User: The target is a putative two-component system sensor protein from Flavobacterium frigoris, possibly just one domain: MRYILYETDNKTVFLGKEINYIKNYIELQKLRLNNIENIFINIHGETRNKYMEPLLLISFIENAFKYGTDYKGVAYVKIKITITDAILDF

The starting binder is an antibody Fv: VH: QVQLVQSGAEVRKPGASVTVSCKTSGYDFTDGLMVWVRQAPGQGLEWMGVIDLFVGDTYFAQKFKGRVTLTRDTSTSTVFMELSSLRSDDTAIYYCARLNFLYDSSYGPRSTAFWGQGTLVTVSS VL: DIVMTQSPLSLPVTPGEAASISCRSSQSLLDSDGNNKLDWYLQKPGQSPQLLIYLASNRYTGVPHRFSGSGSGTEFTLKISRVEAEDVGVYYCMQLLNGITFGQGTKVEIK

Where does it sit?

Advisor: Mainly along the target's helix from Asn20 to Arg32, extending to the following loop and the strand around Ile41. Binder residues carry H: for heavy or L: for light, numbered sequentially along each chain; target residues have no prefix. All structures and binding effects here come from computation, not experiment.

User: Each round is compared with the incumbent, the best design so far. Tell me whether H:Leu33 to His with H:Asp104 to Trp improves affinity.

Advisor: No, predicted affinity drops sharply. H:Leu33, in CDR-H1, rests against Asn24, while H:Asp104, in CDR-H3, grazes Asn20 and Lys23. The variant cannot be placed reliably, so its contacts are unknown. Either the polar histidine or the bulky tryptophan could be responsible.

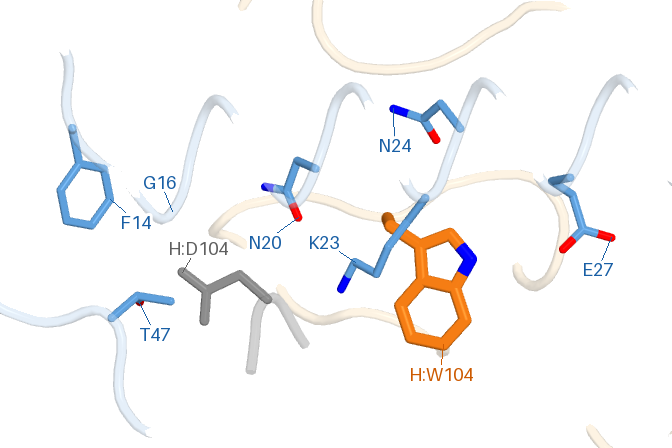
H:Asp104 to Trp, overlaid on the earlier pose near Asn20 and Lys23, with the old side chain gray, the new orange and target residues blue. Each close-up shows one of several predicted models, with close polar atoms joined by dashes; the description keeps to bonds found in a majority of the models.

User: Briefly: H:Phe54 to Tyr plus L:Ile100 to Met, and binding?

Advisor: They impair it, in the prediction. In CDR-H2, the tyrosine keeps phenylalanine's packing on Tyr21 and Leu55, adding Ile58 and a hydrogen bond to Glu18. But L:Met100 gives up a faint touch on Leu31, and CDR-H3 loses contacts with Ile26 and Glu27, which may outweigh those gains.

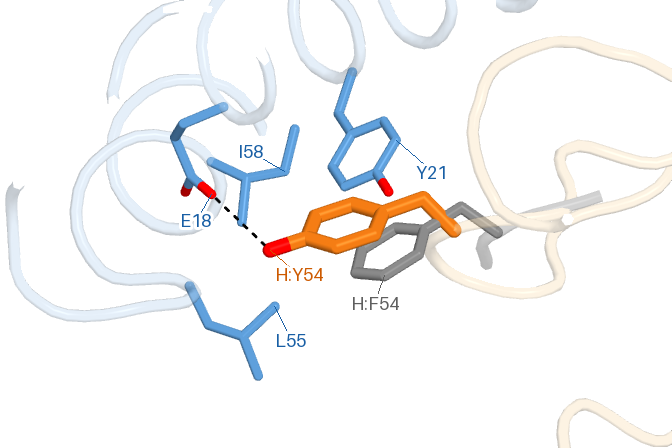
H:Phe54 to Tyr, with Glu18, Tyr21, Leu55 and Ile58.

User: Do H:Arg110 to Gln and L:Asp31 to Pro push affinity up or down?

Advisor: Neither direction, the prediction suggests. H:Arg110 loses its salt bridge to Glu27, L:Asp31 loses its bridge to Lys30, and L:Ser32 lets go of the Ile39 backbone. These charge pairs may contribute little, since water competes for their partners.

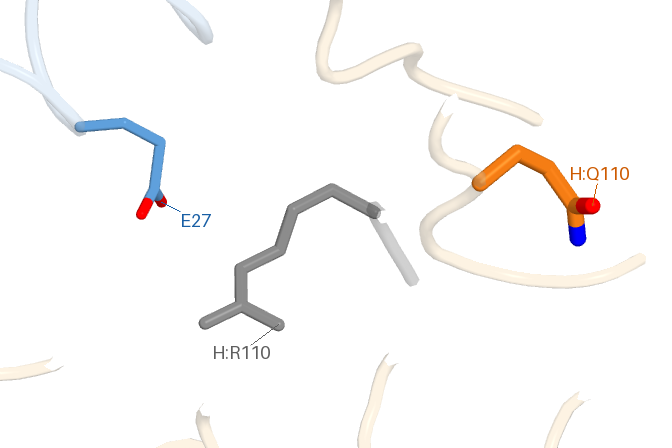
H:Arg110 to Gln, beside Glu27.

User: Characterise the effect of H:Asp57 to Asn with L:Leu97 to Ile.

Advisor: Neutral: modelled binding is about the same. Both residues at H:57 merely brush Leu28. In CDR-L3, isoleucine only grazes Ile36, where leucine packs, while H:Val55 gains contact with Tyr21. These small shifts may cancel.

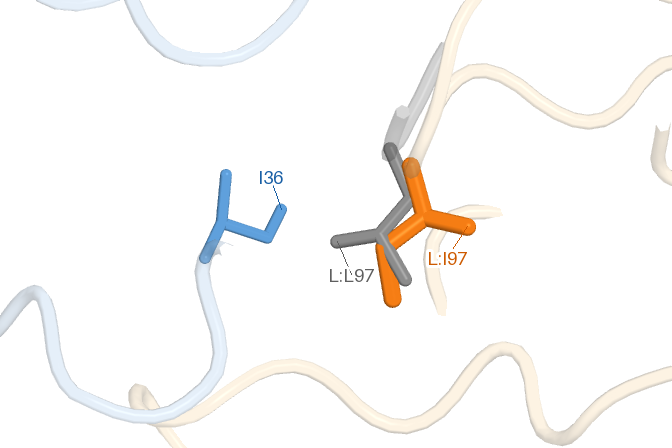
L:Leu97 to Ile, beside Ile36.

User: Do H:Phe54 to Trp and H:Leu99 to Val hurt binding?

Advisor: Yes, they are predicted to hurt it. The larger ring keeps Tyr21 but loses Leu55, and the shorter valine no longer reaches Asn24. CDR-H3 also sheds contacts with Lys23 and Ile26, so either mutation may unsettle that loop.

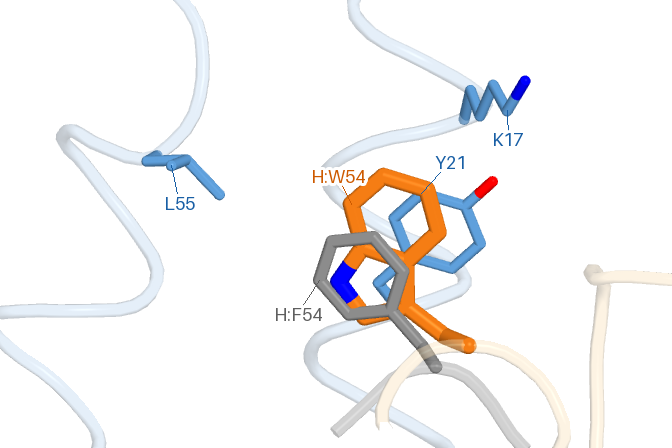
H:Phe54 to Trp, with Lys17, Tyr21 and Leu55.

User: Is binding worse or better with H:Tyr59 to Leu and L:Leu97 to Tyr?

Advisor: Better, as modelled, and this becomes the incumbent. H:Leu59 keeps the tyrosine's contacts with Leu31 and Arg32 and adds Leu28, plausibly because a branched hydrocarbon fits these leucines well. Nearby, H:Asp57 now packs on Leu28 and forms a salt bridge with Arg32. L:Tyr97 lies against Ile36, as leucine does. The credit cannot be divided between the mutations.

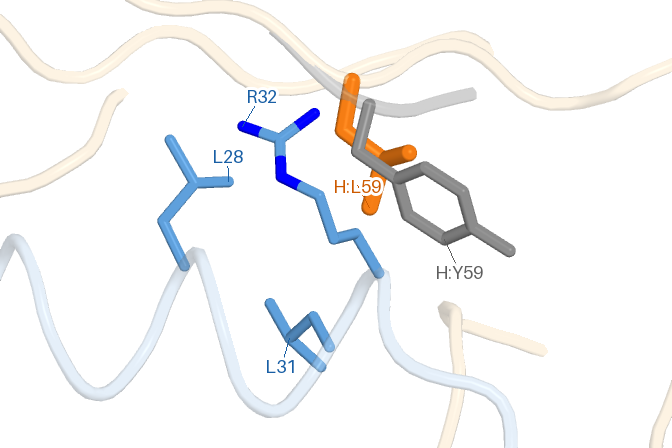
H:Tyr59 to Leu, with Leu28, Leu31 and Arg32.

User: Tell me whether H:Phe54 to Tyr, now with L:Leu96 to Ile, improves affinity.

Advisor: No, predicted affinity is steady. The tyrosine keeps Tyr21 but loses Leu55. L:Ile96 turns a faint touch on Leu31 into packing, while L:Asp33 loses a salt bridge to Lys30. Tyrosine's effect at H:54 may therefore depend on the accompanying changes.

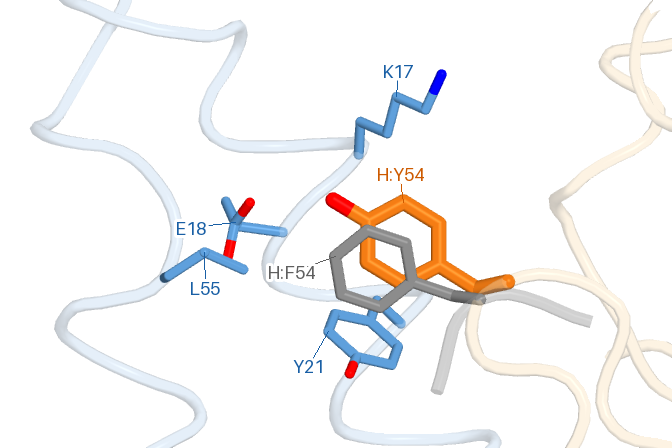
H:Phe54 to Tyr, with Lys17, Glu18, Tyr21 and Leu55.

User: Briefly: H:Asp104 to Asn plus H:Tyr107 to Arg?

Advisor: No real effect is predicted. H:Tyr107 packs against Lys23, Glu27, Ile41 and Ile43 and hydrogen-bonds to Glu27 and Lys30, whereas arginine only skims the surface. H:Asn104 loses a slight touch on Asn20. New hydrogen bonds elsewhere, to Tyr21 and the Lys23 backbone, may compensate.

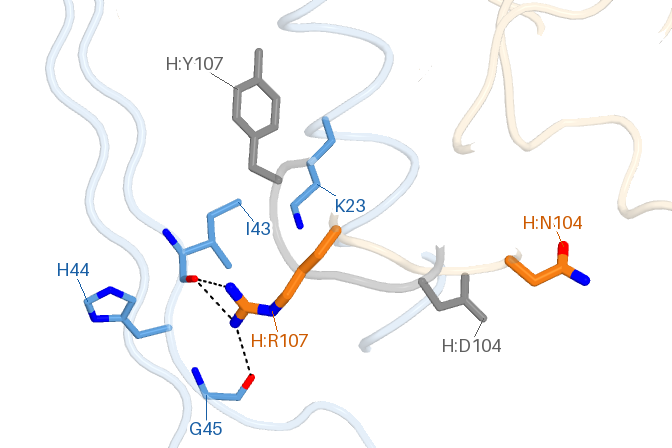
H:Tyr107 to Arg and H:Asp104 to Asn near Lys23, Ile43 and Gly45, with the old binder overlaid on the new pose.

User: Do H:Tyr107 to Thr and L:Lys37 to Leu push affinity up or down?

Advisor: Neither, by the prediction. Threonine retains none of the tyrosine's contacts. L:Leu37 removes a repulsion with Lys30 but also a salt bridge to Glu27, and other bridges to both residues disappear. The contacts do not explain why so much loss is tolerated.

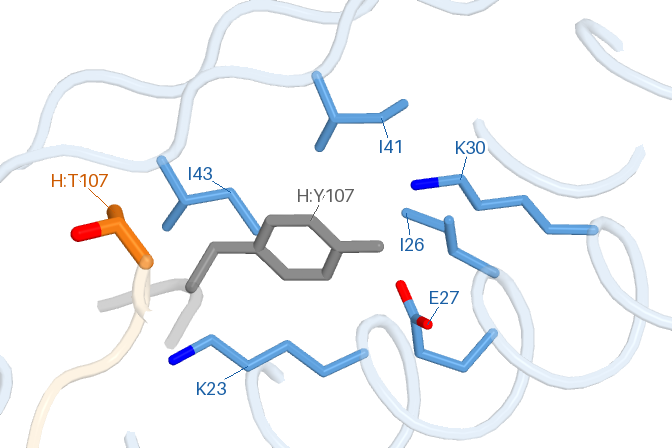
H:Tyr107 to Thr, with Lys23, Glu27, Lys30, Ile41 and Ile43.

User: Characterise the effect of H:Leu59 to Gln with H:Ser106 to Tyr.

Advisor: Unfavourable: predicted binding suffers. The polar glutamine loses Leu28. H:Ser106 hydrogen-bonds to Lys23 and the Ile43 backbone, but the tyrosine instead lies against Phe14, Gly16 and Asn20. The binder shifts and H:Thr30 leaves Tyr21, perhaps to accommodate the ring.

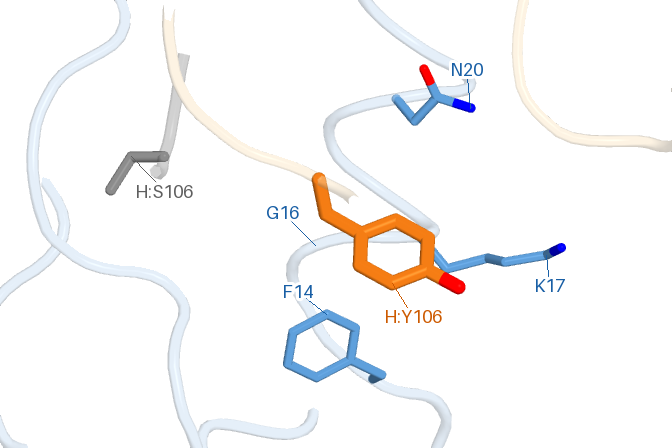
H:Ser106 to Tyr near Phe14, Gly16 and Asn20, with the old binder overlaid on the new pose.

User: Do H:Thr30 to Phe and H:Phe54 to His hurt binding?

Advisor: No, they are predicted to help, giving a new incumbent. H:Phe30 gives up threonine's hydrogen bond to Tyr21 but still packs there. H:His54 keeps Tyr21 and releases Leu55, while H:Asp28 gains packing and a hydrogen bond on Tyr21. The pair may fit around that ring better, though neither mutation is tested alone.

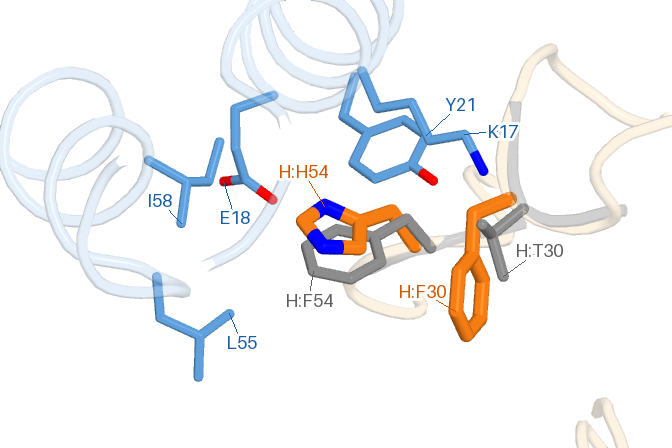
H:Phe54 to His and H:Thr30 to Phe, with Glu18, Tyr21 and Leu55.

User: Is binding worse or better with H:Asp28 to Tyr and L:Asp33 to Trp?

Advisor: Much worse, as computed. H:Tyr28 preserves the Tyr21 contacts and adds Lys17. In CDR-L1, tryptophan replaces a salt bridge to Lys30 with packing on Lys30 and Ile39. Meanwhile L:Asp31 loses Lys30, L:Ser32 loses Ile39 and L:Tyr97 loses Ile36. This suggests the bulky ring disrupts the light chain's fit, though H:Tyr28 cannot be cleared.

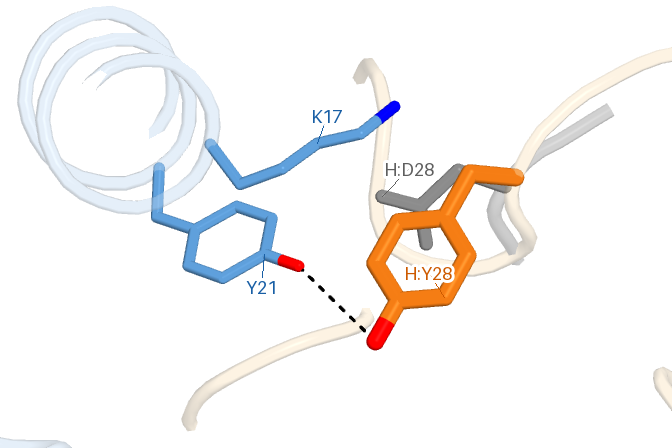
H:Asp28 to Tyr, with Lys17 and Tyr21.

User: Tell me whether H:Arg110 to Phe with L:Ser32 to Gly improves affinity.

Advisor: Yes, predicted affinity improves, and this becomes the incumbent. H:Arg110 has no stable contact in the preceding design, whereas phenylalanine packs against Glu27. L:Gly32 trades serine's contacts with Glu37 and Ile39 for a backbone-to-backbone hydrogen bond with Ile36. L:Asp31 and L:Tyr97 also gain contacts with that target loop, perhaps because glycine permits a closer approach. H:Asp28 and H:Phe30, however, leave Tyr21.

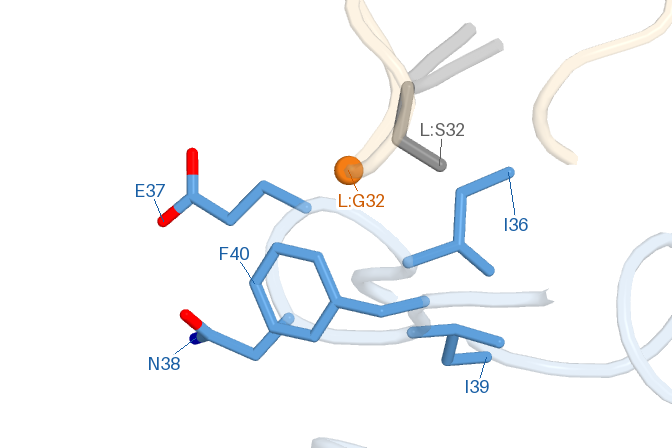
L:Ser32 to Gly, with Ile36, Glu37 and Ile39.

User: Briefly: H:His54 back to Phe plus L:Tyr97 back to Leu?

Advisor: They impair predicted binding. Phenylalanine adds Glu18, Leu55 and Ile58 to its Tyr21 contact. But leucine loses the tyrosine's packing on Asn35 and Ile36 and its hydrogen bonds to the backbone of Ile36 and Glu37. CDR-H3 loosens too. The hold on that target loop may matter more than extra packing around H:54.

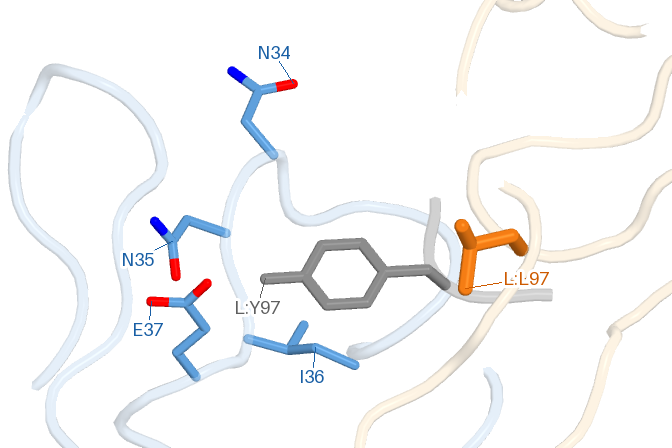
L:Tyr97 to Leu, with Asn35, Ile36 and Glu37.

User: Do L:Gly32 back to Ser and L:Leu96 to Arg push affinity up or down?

Advisor: Down, in the prediction. Serine touches Glu37 but lacks glycine's bond to Ile36. Arginine brings a charge beside the hydrophobic Leu31 and only grazes Glu27. The binder shifts, regaining contacts with Tyr21 but losing some with Lys23 and Ile26. Either mutation could cause this.

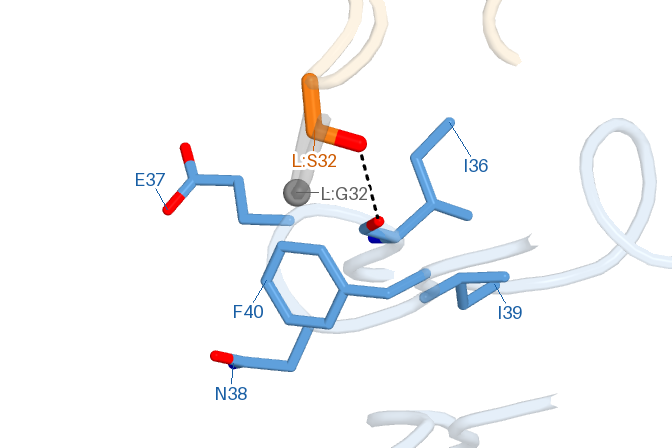
L:Gly32 to Ser, with Ile36, Glu37 and Ile39.

User: Characterise the effect of H:Leu33 to Ile with L:Leu30 to Ile.

Advisor: Unfavourable: modelled binding suffers. H:Ile33 keeps Leu28 and adds Asn24, while either residue at L:30 just brushes Glu37. Contacts with Tyr21 return, but H:Tyr107 loses its hydrogen bond to Lys30 and L:Tyr97 its bond to the Glu37 backbone. Branching closer to the main chain may subtly reshape the binder's loops.

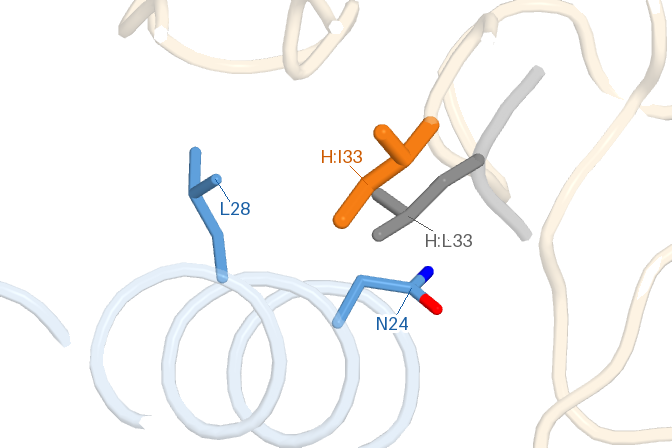
H:Leu33 to Ile, with Asn24 and Leu28.

User: Do H:Asp57 to Glu and L:Asp31 to Arg hurt binding?

Advisor: No, predicted binding is essentially unchanged. The longer glutamate keeps Leu28 and Arg32 and adds hydrogen bonds to Tyr25 and Gln29, but nears the like-charged Glu62. L:Arg31 keeps Ile36 and forfeits the Lys30 salt bridge. CDR-H3 also loses contacts, so gains and losses may balance.

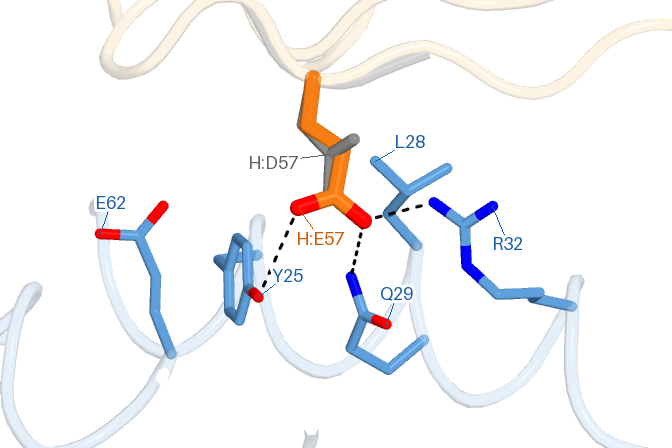
H:Asp57 to Glu near Tyr25, Gln29, Arg32 and Glu62, with the old binder overlaid on the new pose.

User: Which design is best overall?

Advisor: The incumbent carrying H:Thr30 to Phe, H:Phe54 to His, H:Tyr59 to Leu, H:Arg110 to Phe, L:Ser32 to Gly and L:Leu97 to Tyr. It is predicted to bind far better than the start, with moderate confidence in the interface.

Its sequence is: VH: QVQLVQSGAEVRKPGASVTVSCKTSGYDFFDGLMVWVRQAPGQGLEWMGVIDLHVGDTLFAQKFKGRVTLTRDTSTSTVFMELSSLRSDDTAIYYCARLNFLYDSSYGPFSTAFWGQGTLVTVSS VL: DIVMTQSPLSLPVTPGEAASISCRSSQSLLDGDGNNKLDWYLQKPGQSPQLLIYLASNRYTGVPHRFSGSGSGTEFTLKISRVEAEDVGVYYCMQLYNGITFGQGTKVEIK

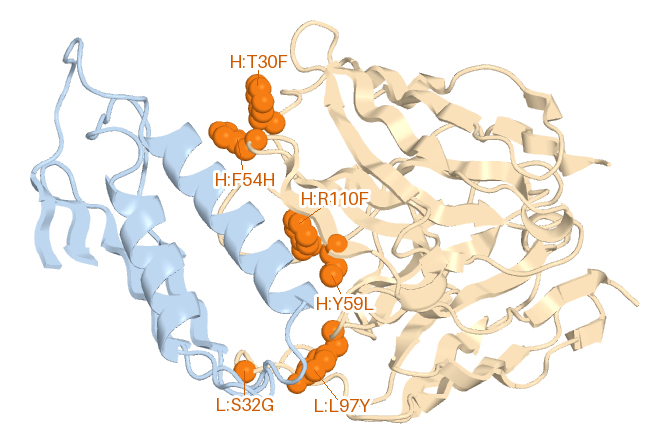
The whole final complex, with the target pale blue, the binder pale orange and the changed side chains as orange spheres.

User: What does this target want from a binder?

Advisor: The predictions favor covering the helix while gripping the loop after it, though paired mutations leave individual contributions uncertain.

On the helix, they favor leucines at H:33 and H:59 against Leu28 and Leu31, an acid at H:57 for Arg32, and histidine at H:54 against Tyr21. H:Phe30 arrives with that histidine but ends without a steady contact. H:Phe101 and H:Phe110 supply aromatic packing on Glu27. H:Tyr107 makes extensive contacts yet appears replaceable, as do several salt bridges to Glu27 and Lys30.

At the loop, they favor glycine at L:32 and tyrosine at L:97, both hydrogen-bonding to the backbone around Ile36, with L:Asn98 and L:Gly99 holding the backbone near Leu31.

The changes to avoid, each seen in a pair predicted to weaken binding, are large rings at H:28, H:104, H:106 or L:33, tryptophan at H:54, polar or charged replacements at H:59 or L:96, and histidine or isoleucine at H:33.